A loop leucine, set beside strands bearing both hydrophobic and charged side chains, marked the site on the target, a Staphostatin A superfamily protein from the Terrabacteria group. Variants of a 117-residue nanobody were ranked against this protein. All structures and changes in binding were computed, and none was measured.

Target sequence: MTQFEIINIIDVNPYSPNSSFLNVLEGNWFPKNFDTAPLKFVFNETMQPSYYCTKLDTNQRTIVLTEKSTLSIVIEICIINPNKIIFNLININAIGASPKMIFER

Starting nanobody sequence: EVQLVESGGGLVQPGGSLTLSCAASGFTISTYDMAWYRQAPGKKRELVAFIDTDGSTDYMKSVKGRFTISRDNAKNSVYLQMNSLRAEDTAVYYCAARNPRLKKLYWGQGTLVTVSS

Folding the sequences together gives this model.
Amino acid sequence: MTQFEIINIIDVNPYSPNSSFLNVLEGNWFPKNFDTAPLKFVFNETMQPSYYCTKLDTNQRTIVLTEKSTLSIVIEICIINPNKIIFNLININAIGASPKMIFER
Amino acid sequence: EVQLVESGGGLVQPGGSLTLSCAASGFTISTYDMAWYRQAPGKKRELVAFIDTDGSTDYMKSVKGRFTISRDNAKNSVYLQMNSLRAEDTAVYYCAARNPRLKKLYWGQGTLVTVSS
């Protein structure tokens, strides 16, 4: 990790019933309502991804990612449009509410 | 008292089949995502199969087409049908229940599956 580039990398298993919908997420996303680092979604068939897509609902435009090693870390994503998402990271073991963060590109 | 109790594990020859059951008590699974994990000796625990509250499923690559997860909310139970079993499927299998909105996560104690000649 370089001193000048901090990116939250979310590496996701690309195998999904609707991979074209997931592909909207690929790339860099920049925060709008929270002071946090940018996100980068990476879909790589040859790596051991940290997240699985455990729900994909094209009607509600929602995606749920679950951390591979445990069930306790969940990312809920609502795709508002190709350039705007709502990102909600839930740690089941953490105290307090999980903020909904807006990311754009 | 919340419990998840796995059963149905045992010794089976390669190519054989087993059905694992997971019975929940102390809570109702209808609003919970359910999963099967496995852990072989000296290995990290890994997700095998997942079924959400709507019945949508996902599987690890090596078991897709051989294993089937299902839920029966009326019986408060989840199942894993395992077909075409291989030696690498040998592990302790764990049932898990999750509701992120309630911040609830429950694990069972596991059932041993041994695939050996």

Residues were numbered sequentially along each chain, without an antibody scheme. Each design placed substitutions in the incumbent, the best nanobody so far, and was compared with it.

Design 1, Asp58Phe/Arg98Tyr/Lys104Glu, altered charged residues in CDR2 and CDR3. Their original contacts were unknown because the starting nanobody could not be placed reliably on the target. Predicted affinity went down. The variant had no dependable placement either, so contacts could not explain the decline.

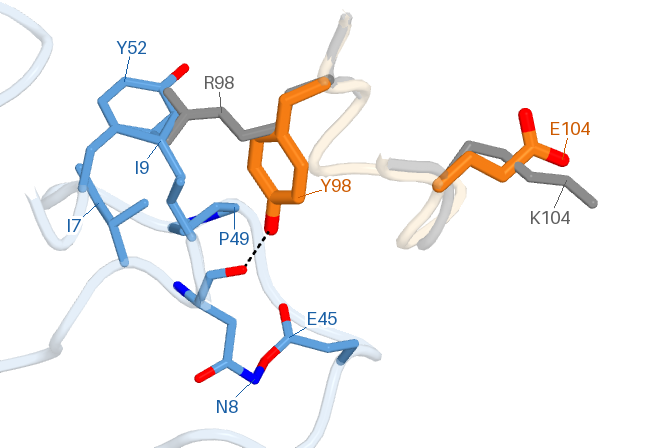
Overlay of Arg98Tyr/Lys104Glu near target Ile7, Glu45 and Tyr52, with old side chains gray, new ones orange and target residues blue. Dashes in these pictures mark polar contacts in a single prediction; some don't hold up in repeat predictions, and the text doesn't count them.

Design 2, Phe50Tyr/Asp54Gly, added a hydroxyl and removed a carboxylate in CDR2, again at positions without known partners. It was predicted to be a weaker binder than the incumbent. Its orientation remained uncertain, leaving the cause open.

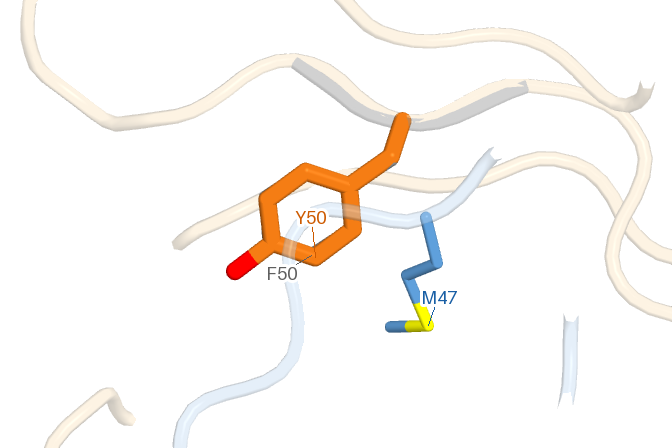
Overlay of Phe50Tyr near target Met47.

Design 3, Tyr59Ser/Pro100Ile/Leu105Tyr, changed one CDR2 and two CDR3 residues, none with assigned contacts. The substitutions favored binding in the model and were carried forward. A defined complex emerged, with Ile100 against target Val74, Tyr105 against target Ser72, and Ser59 lacking a steady partner. Isoleucine plausibly supplied a hydrophobic match for the valine while relieving proline's backbone constraint, although its effect was not isolated.

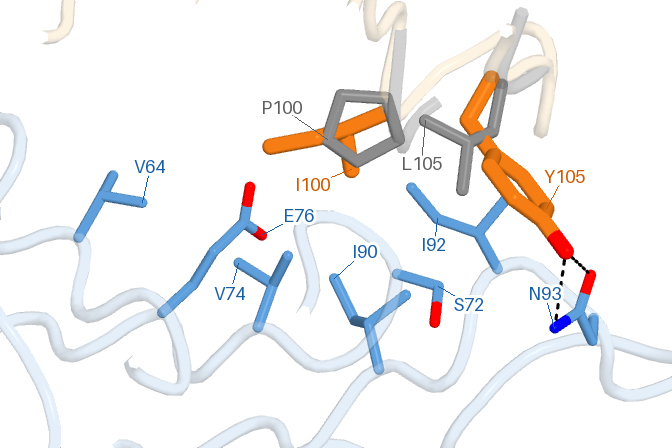
Leu105Tyr/Pro100Ile near target Ser72, Val74 and Ile92.

Design 4 was Phe50Met/Ala96Val/Arg98Lys. All three original residues contacted target Leu71, and Phe50 also met target Thr54. Arg98 hydrogen-bonded to target Thr66 and the Leu71 backbone and lay against target Val74 and Ile92. The variant was expected to bind far more weakly than the incumbent. No reliable complex was obtained, possibly because the surface around the leucine was reshaped and lysine could not reproduce arginine's hydrogen-bonding geometry.

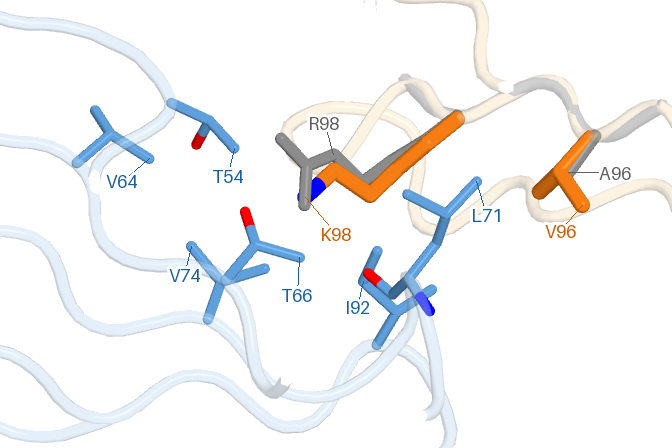
Overlay of Arg98Lys/Ala96Val near target Thr66, Leu71 and Ile92.

Design 5, Ala35Tyr/Ala96Val/Arg101Lys, enlarged two alanines touching target Leu71 and replaced the arginine that formed a salt bridge with target Glu76. After these substitutions, modelled binding was much looser. The new contacts could not be established. Because lysine retained the positive charge, crowding around the leucine was a reasonable explanation, though an altered salt bridge could have contributed.

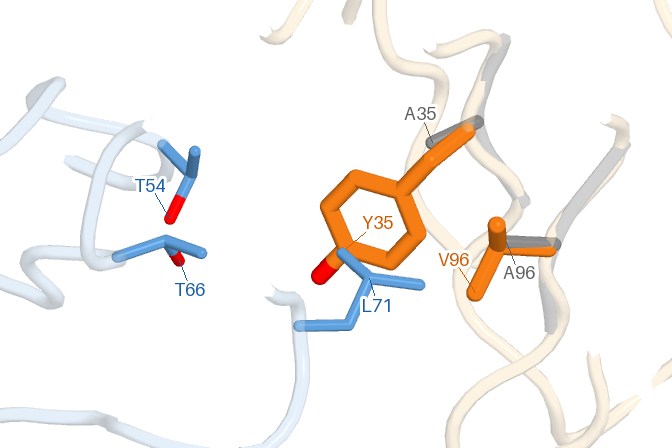
Overlay of Ala35Tyr/Ala96Val near target Thr54, Thr66 and Leu71.

Design 6, Asp58Val/Tyr105Ala, replaced an aspartate that grazed target Cys53 and the tyrosine resting on target Ser72. Predicted binding shifted strongly in the favorable direction, and this design became the incumbent. Val58 packed against target Thr54, while Ala105 only brushed target Ser72 and Ile92. Binder Ala35 and Phe50 lost their packing with target Leu71, as did binder Lys61 with target Asp11. Valine may have suited the threonine's methyl group, and the smaller alanine may have let CDR3 settle, but the two effects were not separated.

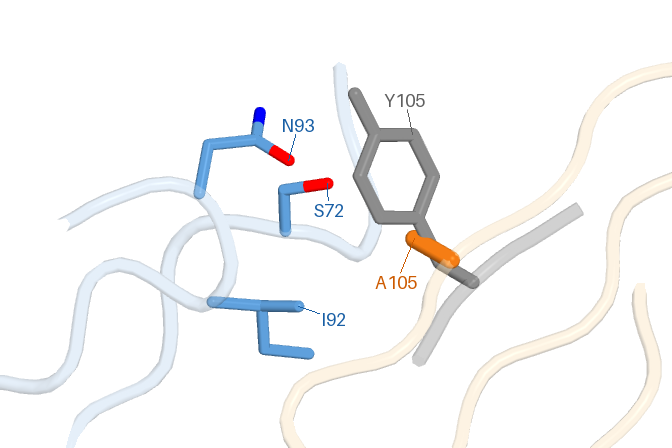
Tyr105Ala near target Ser72, Ile92 and Asn93.

Design 7 was Arg98Ser/Arg101Leu/Ala105Leu. Arg98 still hydrogen-bonded to target Thr66 and Leu71, Arg101 paired with target Glu76, and Ala105 made only marginal contact. Computed affinity fell sharply. The nanobody could no longer be positioned with confidence, perhaps because neither replacement for the arginines could sustain their long-reaching polar interactions.

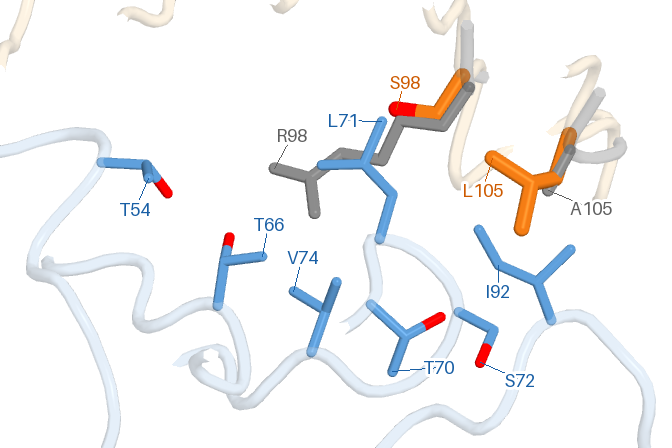
Arg98Ser/Ala105Leu near target Thr66, Leu71 and Ser72.

Design 8, Asp52Tyr/Asp54Glu/Arg98Phe, changed both aspartates that formed salt bridges with target Lys55, along with the arginine beside target Leu71. The result was a much weaker predicted binder, with no settled orientation. Glutamate preserved one charge, but tyrosine removed the other and the phenylalanine ring could donate no hydrogen bonds, so two polar patches probably suffered together.

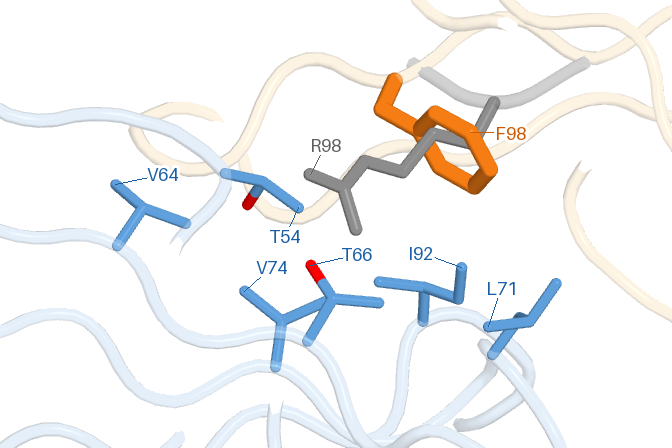
Arg98Phe near target Thr66, Leu71 and Val74.

Design 9, Asp54Pro/Ser59His/Arg98Lys, altered a partner of target Lys55, a serine skimming target Val12, and the arginine bonded to target Thr66. In the model, the combination strongly disfavored binding and left the interface undefined. Positive charge at position 98 again failed to preserve the complex, although proline could itself have done harm by removing a salt bridge and constraining CDR2.

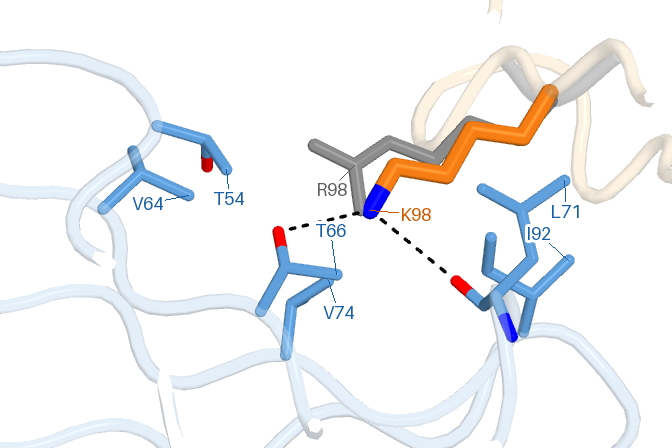
Arg98Lys near target Thr54, Thr66 and Leu71.

Design 10 was Ala97Met/Lys103Ala. Ala97 lightly touched target Leu71, whereas Lys103 lay along target Ile92 and hydrogen-bonded to the backbone of target Ala94 and Gly96. Much weaker binding was expected of this variant. No trustworthy contacts emerged. Alanine lacked both lysine's long aliphatic stem and its amine, which may have released that target loop, while methionine may have been too bulky at position 97.

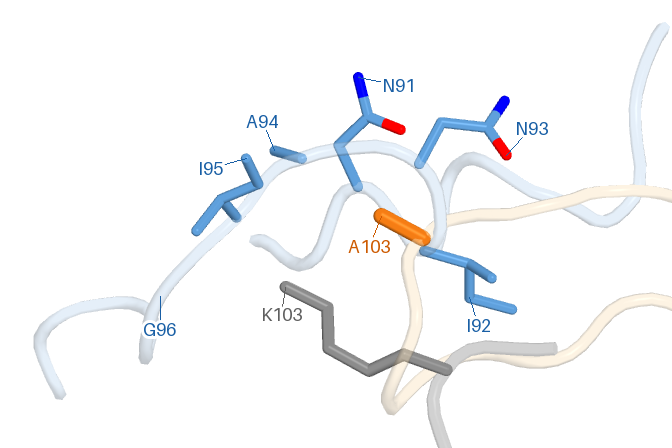
Overlay of Lys103Ala near target Ile92, Ala94 and Gly96.

Design 11, Val58Asp/Lys103Arg, exchanged the valine on target Thr54 and the lysine engaging the target's Ile92 loop. Afterward, the nanobody was predicted to bind far more loosely. Asp58 made only glancing contacts with target Asn13, Tyr15, Ser16, Pro17 and Cys53. Arg103 still packed against target Ile92 but lacked the backbone hydrogen bonds. Either loss could have accounted for the decline, which a new hydrogen bond from binder Arg98 to target Thr54 evidently did not offset.

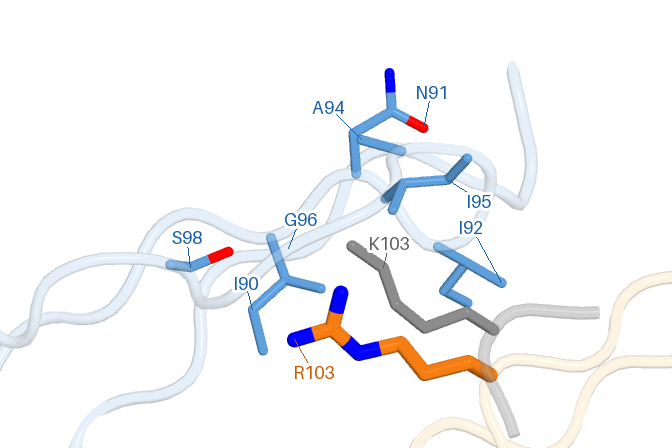
Lys103Arg near target Ile92, Ala94 and Gly96.

Design 12, Val58Ser/Arg98Ser/Lys104Ile, replaced the valine contacting target Thr54, the arginine spanning target Thr66, Leu71 and Ile92, and a lysine at the fringe of target Ile92. Placed in the incumbent, it produced a large unfavorable shift in predicted binding. The complex was poorly defined, and the two serines were probably too small and polar to maintain the original packing.

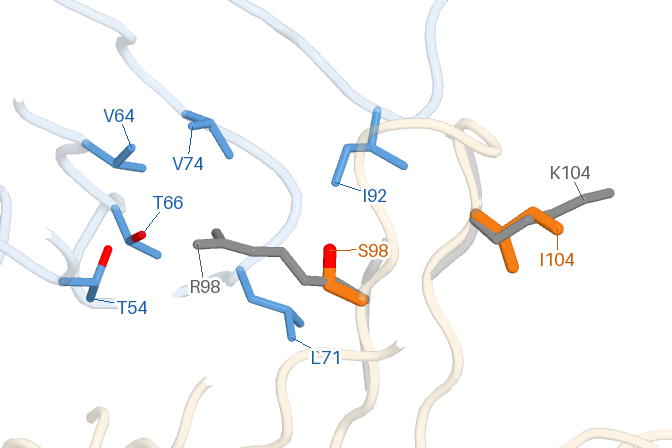
Overlay of Arg98Ser/Lys104Ile near target Thr66, Leu71 and Ile92.

Design 13, Phe50Leu/Asp52Ala, changed the ring resting on target Thr54 and an aspartate paired with target Lys55. Predicted affinity decreased. Leu50 kept the threonine contact and binder Ile100 gained one with target Ile90, but Ala52 had no consistent partner. The missing salt bridge was the likeliest cause, although leucine may also have filled the space less well than phenylalanine.

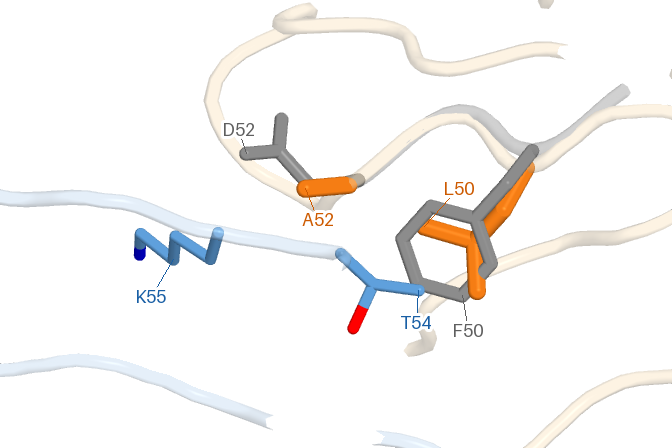
Phe50Leu/Asp52Ala near target Thr54 and Lys55.

Design 14, Phe50Gly/Arg98Glu/Ile100Leu, altered residues packed against target Thr54, Leu71 and Val74, respectively. It ranked as a far weaker predicted binder than the incumbent and could not be placed reliably. Removing the ring and reversing the arginine's charge seemed more disruptive than exchanging isoleucine for its isomer, but their individual costs were unknown.

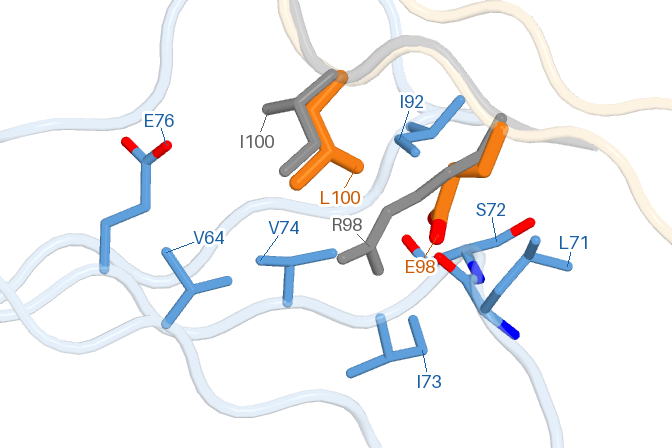
Overlay of Arg98Glu/Ile100Leu near target Leu71, Val74 and Glu76.

Design 15, Asn99Leu/Lys103Ile, put hydrophobic side chains in place of an asparagine grazing target Ile92 and the lysine bonded to target Ala94 and Gly96. The pair was computed to disfavor binding heavily. No clear arrangement resulted. Isoleucine's side chain could not hydrogen-bond to the target backbone, suggesting that hydrophobicity alone was insufficient beside this loop.

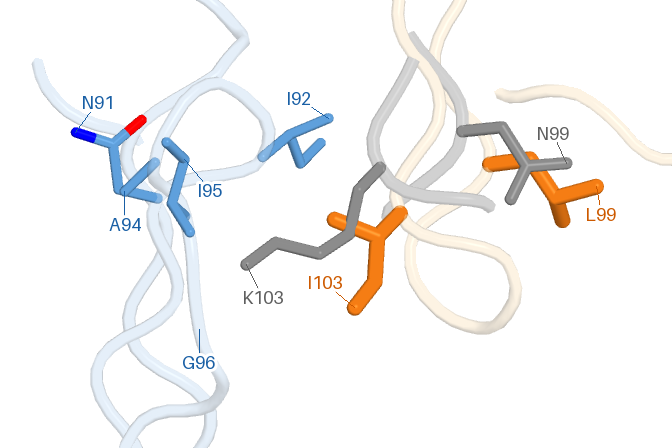
Lys103Ile/Asn99Leu near target Ile92, Ala94 and Gly96.

Design 16, Ala97Arg/Lys103Tyr, replaced the alanine at the edge of target Leu71 and the same loop-binding lysine. The variant was expected to hold the target far less tightly. Its contacts were unresolved. Arginine may not have fitted at the base of CDR3, and a rigid tyrosine was probably a poor substitute for a flexible chain ending in an amine.

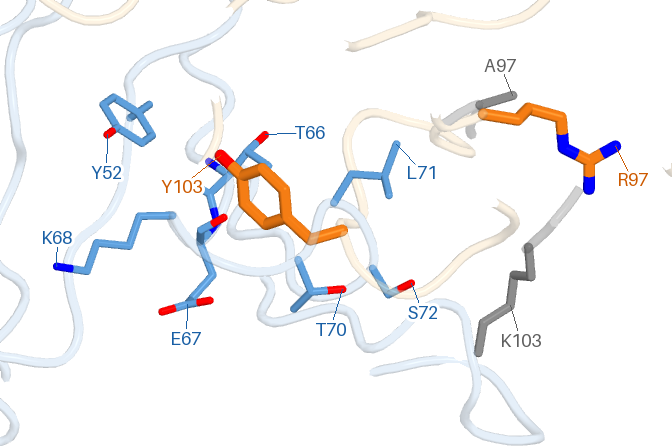
Overlay of Lys103Tyr/Ala97Arg near target Tyr52, Thr66 and Leu71.

Design 17, Phe50Tyr/Val58Ala/Ser59Tyr, changed both residues packed against target Thr54 and the serine just reaching target Val12. Modelled binding shifted markedly for the worse. Tyr50 contacted target Thr54 and Leu71, Ala58 only brushed target Val12 and Cys53, and Tyr59 remained marginal. Loss of the valine's packing offered a plausible reason, consistent with design 11, although neither design changed that position alone.

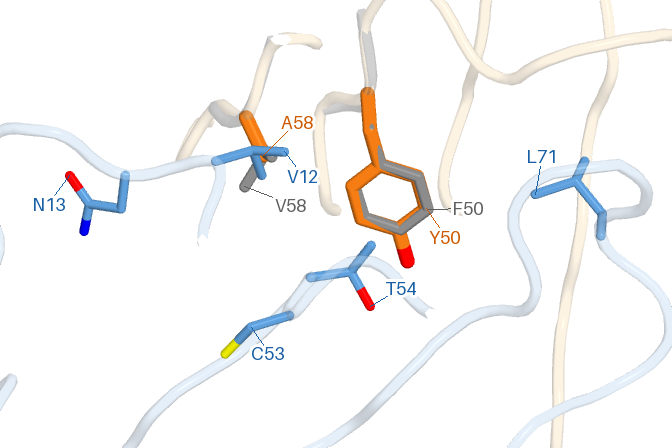
Val58Ala/Phe50Tyr near target Val12, Cys53, Thr54 and Leu71.

Design 6 was the best overall, differing from the start by Asp58Val/Tyr59Ser/Pro100Ile/Leu105Ala. Its predicted binding was far better than that of the starting nanobody, and its interface was modelled with moderate confidence.

Final nanobody sequence: EVQLVESGGGLVQPGGSLTLSCAASGFTISTYDMAWYRQAPGKKRELVAFIDTDGSTVSMKSVKGRFTISRDNAKNSVYLQMNSLRAEDTAVYYCAARNIRLKKAYWGQGTLVTVSS

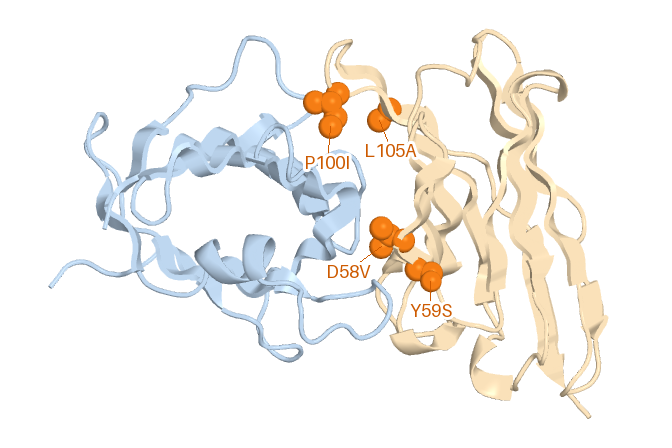
The whole final complex, with the target pale blue, the binder pale orange and side chains differing from the start shown as orange spheres.

The predictions favored a binder that surrounded target Leu71 with framework aromatics Tyr37 and Trp107, a small Ala96, and Arg98, which combined packing with hydrogen bonds to target Thr66 and the Leu71 backbone. Binder Tyr37, Arg45 and Leu47 also hydrogen-bonded to the backbone of that target loop, although these positions were never varied. On the strands, the preferred design set hydrophobic Phe50 and Val58 against target Thr54, and Ile100 against target Val74. It matched target Lys55 with acidic Asp52 and Asp54, matched target Glu76 with basic Arg101, and used Lys103 to reach past target Ile92 to the backbone of target Ala94 and Gly96.

The predictions argued against replacing binder Arg98 or Lys103, even with another basic residue, enlarging the alanines at positions 35, 96 and 97, removing the CDR2 salt bridges, or putting a smaller or polar residue in place of Val58. Because every design combined substitutions, these preferences were inferred from recurring patterns and modelled contacts, and none was established for a position in isolation.